# A minibinder against a prolyl 4-hydroxylase domain protein

The surface covered by this binder took in part of a helix, the loop after it, an exposed strand edge and a neighboring patch of aromatic and aliphatic side chains. It belonged to a prolyl 4-hydroxylase alpha subunit Fe(2+) 2OG dioxygenase domain-containing protein from Candidatus Pelagibacterales. All structures and binding effects described here were computed, and none was measured.

Target sequence: MKTIDNFLDQKIFNKILSVILEAKFPWNFVNGKSKLQDGDFQFTHLFVDDGGQIVSPYYKIILPILKKIDPKSTYRVKANLTTKKEINKKSLMHVDTNLENIKTAVFYCNDNNGSTLFQNGKKVTSKANRIVIFDGHQKHCGVDCTDENIRVVINFNFYEK

Starting binder, 63 residues: MKLSEEEKEEIEEKASDALFPVLAEHARKQGKLDSDDPKFKANAQLEERDDGEVRMNITFVEK

Predicted structure:
């Protein structure tokens, strides 16, 4: 597991953030399997669908992240937005995909007290322009924030060179 | 996945309340929101699209 702060040049990061935070940026609703009272819903934006298919007109904004990751190939890229909770609510422990030798990265778009929690107890707190890269078989979950109105991440599944 | 009318309204209200401060601050920094006038809010509306996806549409409106 590798965590890198200030991953992108600040001007490049600010541009990505500015696009994602425009009212016209399309977010899709995703309902959790539990009650809405618990805030189990989230919003997503799919840039690259399973198998590397580009599906977003906004794909170009994440290219600076992909260029710096420098993968052999990209499998999926998806942004997730969750809203503020009363507690640091954990999602279900999971892997993003069961594909052999796949890597996962989480790119954090804003500072908040939410985090990525790993099954081994390690935690990576959300900090703007931070990325964490880990083996795709490592179980992890998102932890919602209580101190900001939203938590935004961009998730990458890819093969290394 | 289908949402009841009540569930849809609840999500729209929660999303509007959470997103407005963030989106308004960004819009002000870009010079796209006219004022710091507190009478504006975000209006989040869920739209079911022809392909079955549910999209969130956000506009700034007067309270």
């Amino acid at each position: 597991m590798k965590t890198i702060d200030n991953f992108l040049d600040q001007k490049i990061f600010n541009k990505i953030l500015s696009v994602i935070l425009e009212a016209k940026f399309p977010w899709n609703f995703v309902n959790g399997k539990s009650k809405l009272q618990d805030g189990d819903f989230q919003f997503t934006h799919l840039f690259v669908d399973d198998g590397g298919q580009i599906v977003s007109p906004y794909y170009k904004i994440i290219l600076p992240i992909l260029k710096k990751i420098d993968p052999k190939s990209t499998y999926r890229v998806k942004a997730n937005l969750t809203t503020k909770k009363e507690i640091n609510k954990k999602s279900l422990m999971h892997v993003d995909t069961n594909l052999e030798n796949i890597k996962t990265a989480v790119f954090y778009c804003n500072d908040n007290n939410g985090s990525t929690l790993f099954q081994n107890g390690k935690k990576v707190t959300s900090k703007a322009n931070r990325i964490v890269i880990f083996d795709g078989h490592q179980k992890h979950c998102g932890v919602d924030c209580t101190d900001e109105n939203i938590r935004v991440v961009i998730n990458f599944n890819f093969y290394e060179k | 996945m289908k949402l009841s009318e009540e569930e849809k309204e609840e999500i729209e209200e929660k999303a509007s309340d959470a997103l407005f401060p963030v989106l308004a601050e960004h819009a002000r920094k870009q010079g796209k929101l006219d004022s710091d006038d507190p009478k504006f809010k975000a209006n989040a509306q869920l739209e079911e699209r022809d392909d079955g996806e549910v999209r969130m549409n956000i506009t700034f409106v007067e309270k």

The binder's first helix lay across target L21, F41, F43, L81, T83 and I150. Its second strand paired with the target's strand edge, through backbone hydrogen bonds from binder V54 to target F29 and from binder M56 to target W27. Each candidate made one replacement in the best design so far and was compared with that design.

## L3I

The L3I variant was predicted to bind about as tightly as the starting design. In the binder's N-terminal loop, isoleucine rested against target F29 just as leucine had, although binder M1 lost contact with target N31. The aromatic ring seemed to accept either isomer, and leucine stayed.

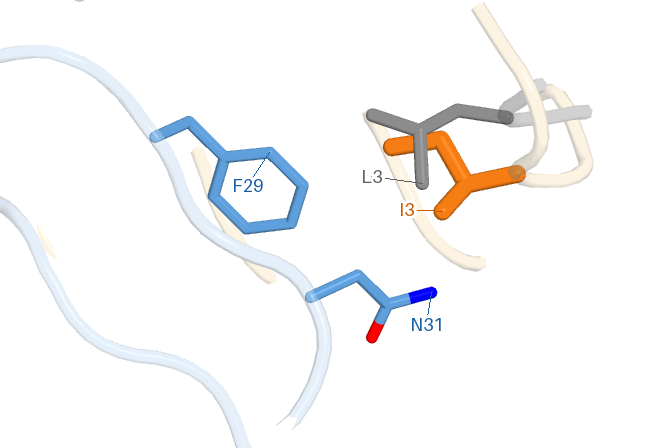
L3I near target F29 and N31, with the old side chain in gray, the new one in orange and target residues in blue. Here and below, any dashes link polar atoms that lie close in one sampled model; a bond that most other predictions lack is treated as absent in the text.

## I58P

In the I58P variant, the modelled association was weaker than in the starting design. Isoleucine on the binder's second strand had touched target A23, whereas the proline variant gave no reliable pose from which to read contacts. Proline lacks a backbone NH and restricts backbone angles, so it may have disturbed the strand that paired with the target. The replacement was dropped.

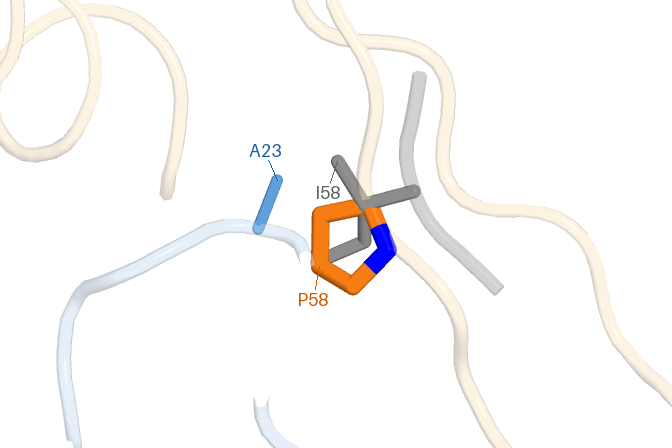
I58P shown with target A23.

## K14I

Following K14I, the complex was predicted to be more stable. Lysine on the binder's first helix had lain against target F41. Isoleucine kept that contact and, in this model, also reached target T83. A branched hydrocarbon probably covered the aromatic ring better than a flexible chain ending in a charge. This candidate became the best design so far, and I14 was carried forward.

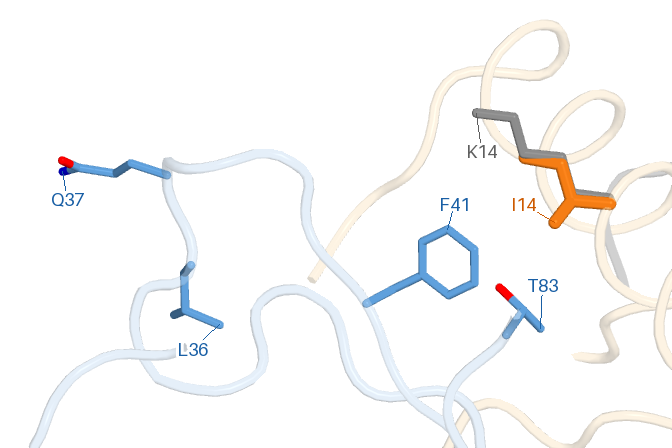
K14I with target L36, Q37, F41 and T83.

## L46N

The L46N variant was predicted to bind far less tightly than the best design so far. Leucine on the binder's first strand had packed against target F29, but asparagine found no lasting partner and the binder shifted. Binder L3 lost target F29, and binder L19 and V22 traded target I150 and L21 for F43 and N149, while binder F40 met target A23. The leucine had apparently helped seat the whole binder, something a shorter, polar amide could not do. It was retained.

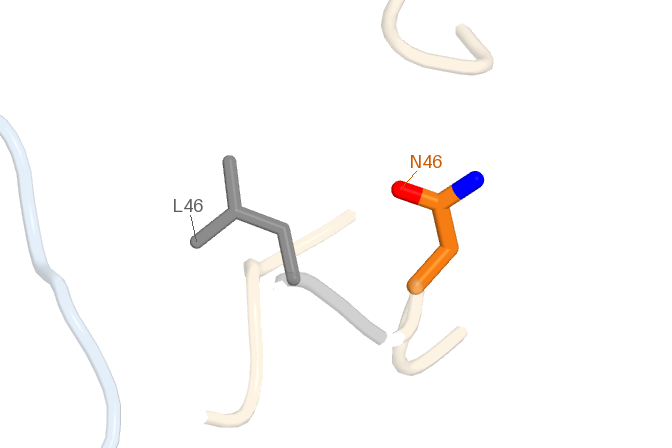
L46N, with the old binder superimposed on the new pose.

## L19V

With L19V, the computed interaction was weaker than in the best design so far. From the binder's first helix, leucine had reached target L81 and I150, whereas valine only grazed I150. Both are hydrophobic, so the likely problem was reach: valine is one carbon shorter. Leucine remained.

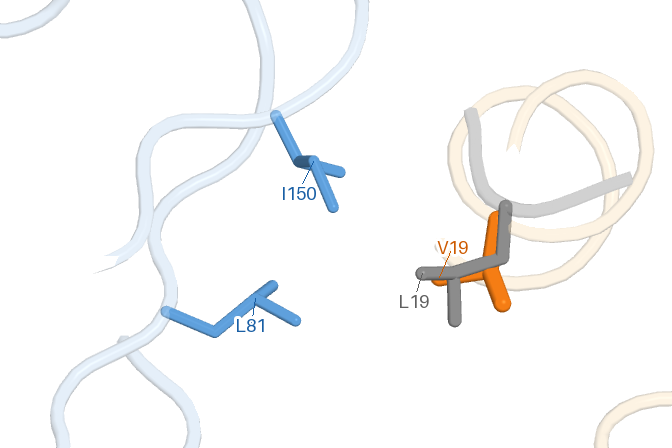
L19V beside target L81 and I150.

## I58L

Following I58L, the modelled complex was about equally stable. Leucine on the binder's second strand met target A23 as isoleucine had. The small methyl group of alanine seemed indifferent to where its partner branched, and the design kept isoleucine.

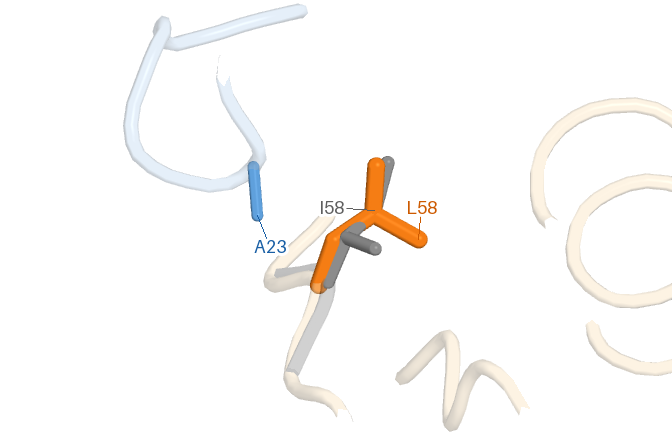
I58L next to target A23.

## V54I

The V54I variant was expected to bind about as tightly as the best design so far. On the binder's second strand, both residues made the backbone hydrogen bond to target F29 and lay against that residue. Isoleucine shares valine's beta branching, which suits strands, but its extra carbon found no new partner. Valine stayed.

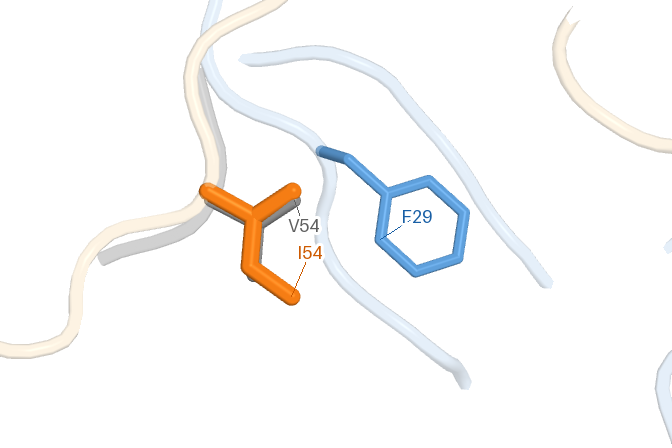
V54I with target F29.

## H26N

In the H26N variant, the predicted association was stronger than in the best design so far. Histidine on the binder's first helix had contacted target S18 and L21 and hydrogen-bonded to the S18 backbone. Asparagine preserved all of this and added a hydrogen bond to the L21 backbone. Its compact amide probably fitted the exposed backbone at the end of this target helix better than the imidazole ring had. The candidate became the best design so far, carrying both K14I and H26N.

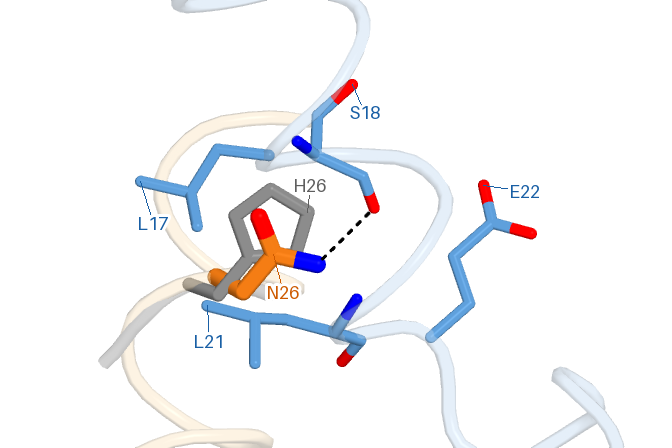
H26N with target L17, S18, L21 and E22.

## A18Y

Following A18Y, the complex was computed to be less stable. Alanine on the binder's first helix had touched target T83. Tyrosine extended to target K84 and N149 as well, with a backbone hydrogen bond involving N149, and binder I14 touched T83. However, binder A15 lost target F43, and binder M56 lost its packing on target W27. The large ring may have gained peripheral contacts by loosening central ones. Alanine was kept.

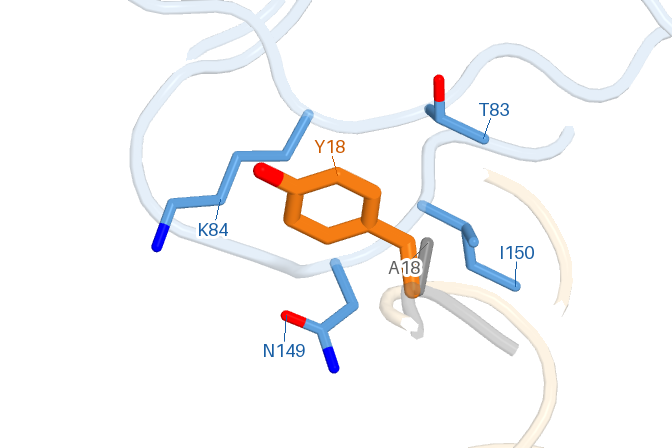
A18Y among target T83, K84, N149 and I150.

## I58N

The I58N variant was predicted to bind less tightly than the best design so far. Asparagine still touched target A23, but binder L19 lost target I150, and binder E53 no longer packed against target N28. Considered alongside proline and leucine, this suggested that position 58 needed a hydrophobic side chain compatible with a regular strand. The replacement was not adopted.

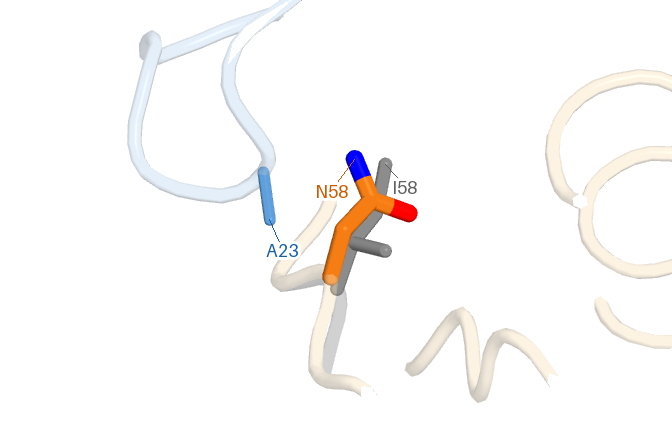
I58N beside target A23.

## M56L

In the M56L variant, the modelled interaction was about as strong as in the best design so far. Leucine on the binder's second strand kept methionine's backbone hydrogen bond to target W27 and its packing against W27 and F43. Binder I14 also touched target T83. These aromatic residues seemed to need a medium-sized hydrophobic partner, with no particular preference for sulfur. Methionine remained.

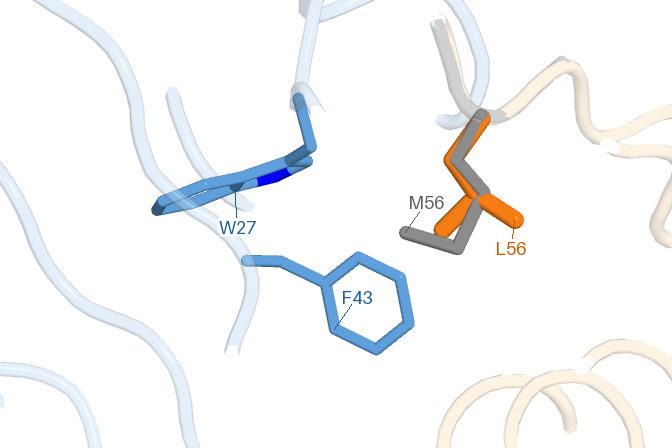
M56L with target W27 and F43.

## V54I with N26 present

Following V54I, now made in the design carrying N26, the predicted complex was about equally stable. The backbone bond and packing with target F29 persisted, and binder I14 touched target T83. This agreed with the earlier test, and valine again stayed.

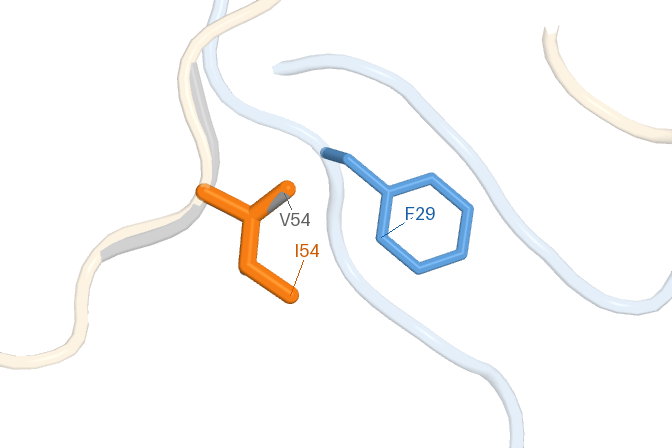
V54I and target F29.

## A15L

The A15L variant was expected to bind less tightly than the best design so far. On the binder's first helix, both alanine and leucine touched target F43. With leucine, binder L46 also reached F43 and binder A18 formed a backbone hydrogen bond with target N149, but binder L19 lost target L81. The added bulk probably nudged the helix out of its close fit, so that new contacts came without better predicted binding. Alanine was retained.

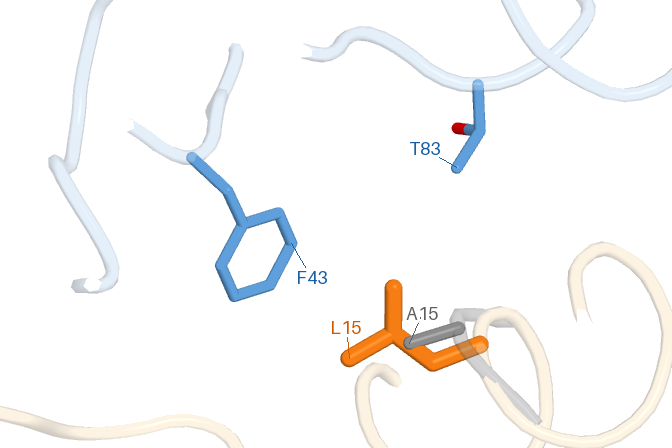
A15L near target F43 and T83.

## K29R

In the K29R variant, the computed association was about as strong as in the best design so far. Neither lysine nor arginine at this position on the binder's first helix kept a persistent contact with the target, and the positive charge was conserved. Binder I14 touched target T83, but that contact had come and gone among similarly performing designs and seemed to matter little. Lysine stayed.

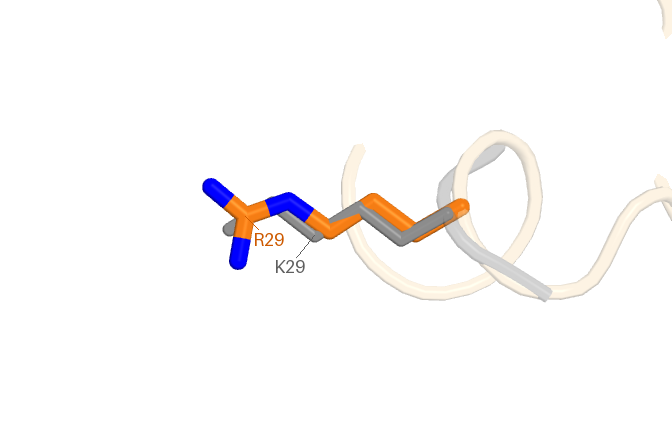
Close-up of the binder's K29R replacement.

## L46F

Following L46F, the complex was predicted to be far less stable. Phenylalanine lost leucine's contact with target F29, and the binder moved. Binder M56 now made a backbone hydrogen bond with target F29, and binder I58 with target W27, suggesting that the strand pairing had slipped by two residues. Binder F40 met target A23, while binder L3, I11 and L19 lost target F29, F41 and I150, respectively.

Since asparagine had also displaced the binder, position 46 appeared to depend on leucine's size and shape as well as its hydrophobicity. It was left unchanged.

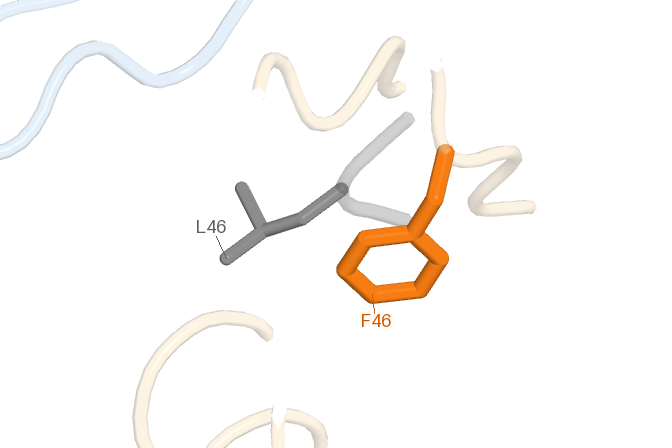
L46F, with the old binder overlaid on the new pose.

## V54F

The V54F variant was predicted to bind less tightly than the best design so far. Phenylalanine kept the backbone bond and packing with target F29, but binder I11 lost target F41, and binder E53 lost its packing against target N28. The site had accommodated isoleucine, so the larger, rigid ring probably exceeded the available room. Valine was kept.

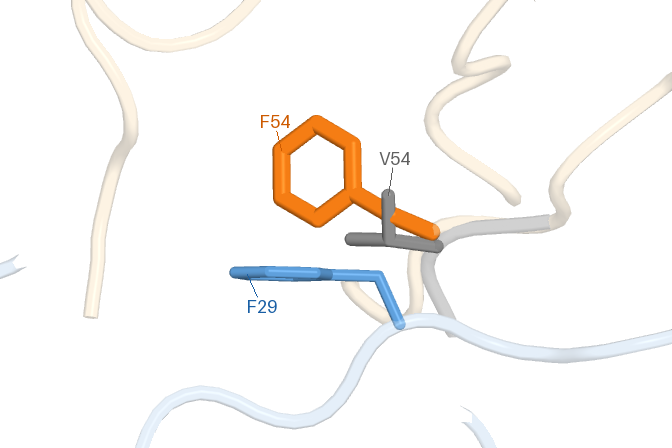
V54F against target F29.

## L23R

In the L23R variant, the modelled association was far weaker than in the best design so far. Leucine on the binder's first helix had covered target L21 and A23. Arginine kept those contacts, reached target E22 and hydrogen-bonded to the backbones of E22 and A23. Yet the salt bridge between binder K32 and target E22 disappeared, binder N26 lost its bond to the target L21 backbone, and binder I11 lost target F41. Arginine probably brought charge into a hydrophobic spot while disrupting the polar interactions around it. The replacement was dropped.

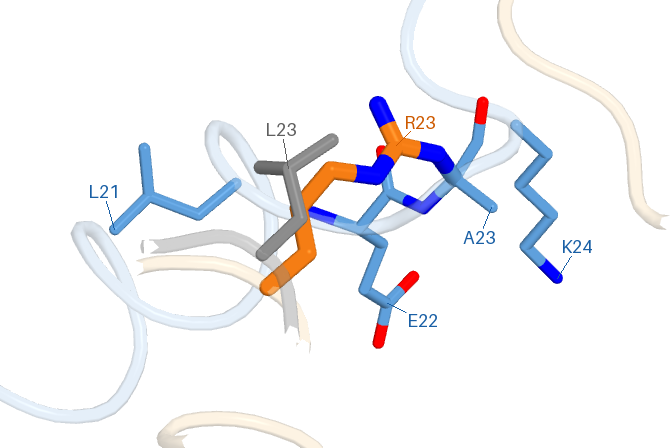
L23R with target L21, E22, A23 and K24.

## The final design

The best design overall carried K14I and H26N. It was predicted to bind far more tightly than the starting design, and its interface was modelled with confidence.

Final binder: MKLSEEEKEEIEEIASDALFPVLAENARKQGKLDSDDPKFKANAQLEERDDGEVRMNITFVEK

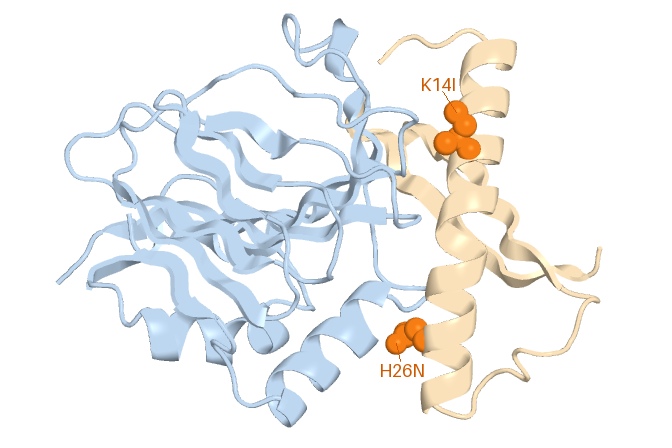
The final complex, with the target in pale blue, the binder in pale orange and the side chains that differ from the start as orange spheres.

## What this target wanted from a binder

The predictions favored a binder that paired a strand with target W27 and F29 and placed closely fitted hydrophobic side chains around that pairing. Near target F29, they favored leucine at binder position 46 and valine or isoleucine at 54. Methionine or leucine at 56 suited target W27 and F43, and isoleucine or leucine at 58 suited target A23.

Along the binder's helix, the preferred residues were isoleucine at 14 against target F41, small alanines at 15 and 18, and leucines at 19 and 23, reaching target L81 and I150, and L21 and A23, respectively. Asparagine at 26 served the backbone of target S18 and L21, near the salt bridge from binder K32 to target E22. Binder positions 3 and 29 tolerated conservative replacements.

The predictions argued against bulk at binder positions 15, 18, 46 and 54, a shorter side chain at 19, asparagine at 46 or 58, proline at 58 and arginine at 23. New contacts tended to help only when the existing fit was preserved.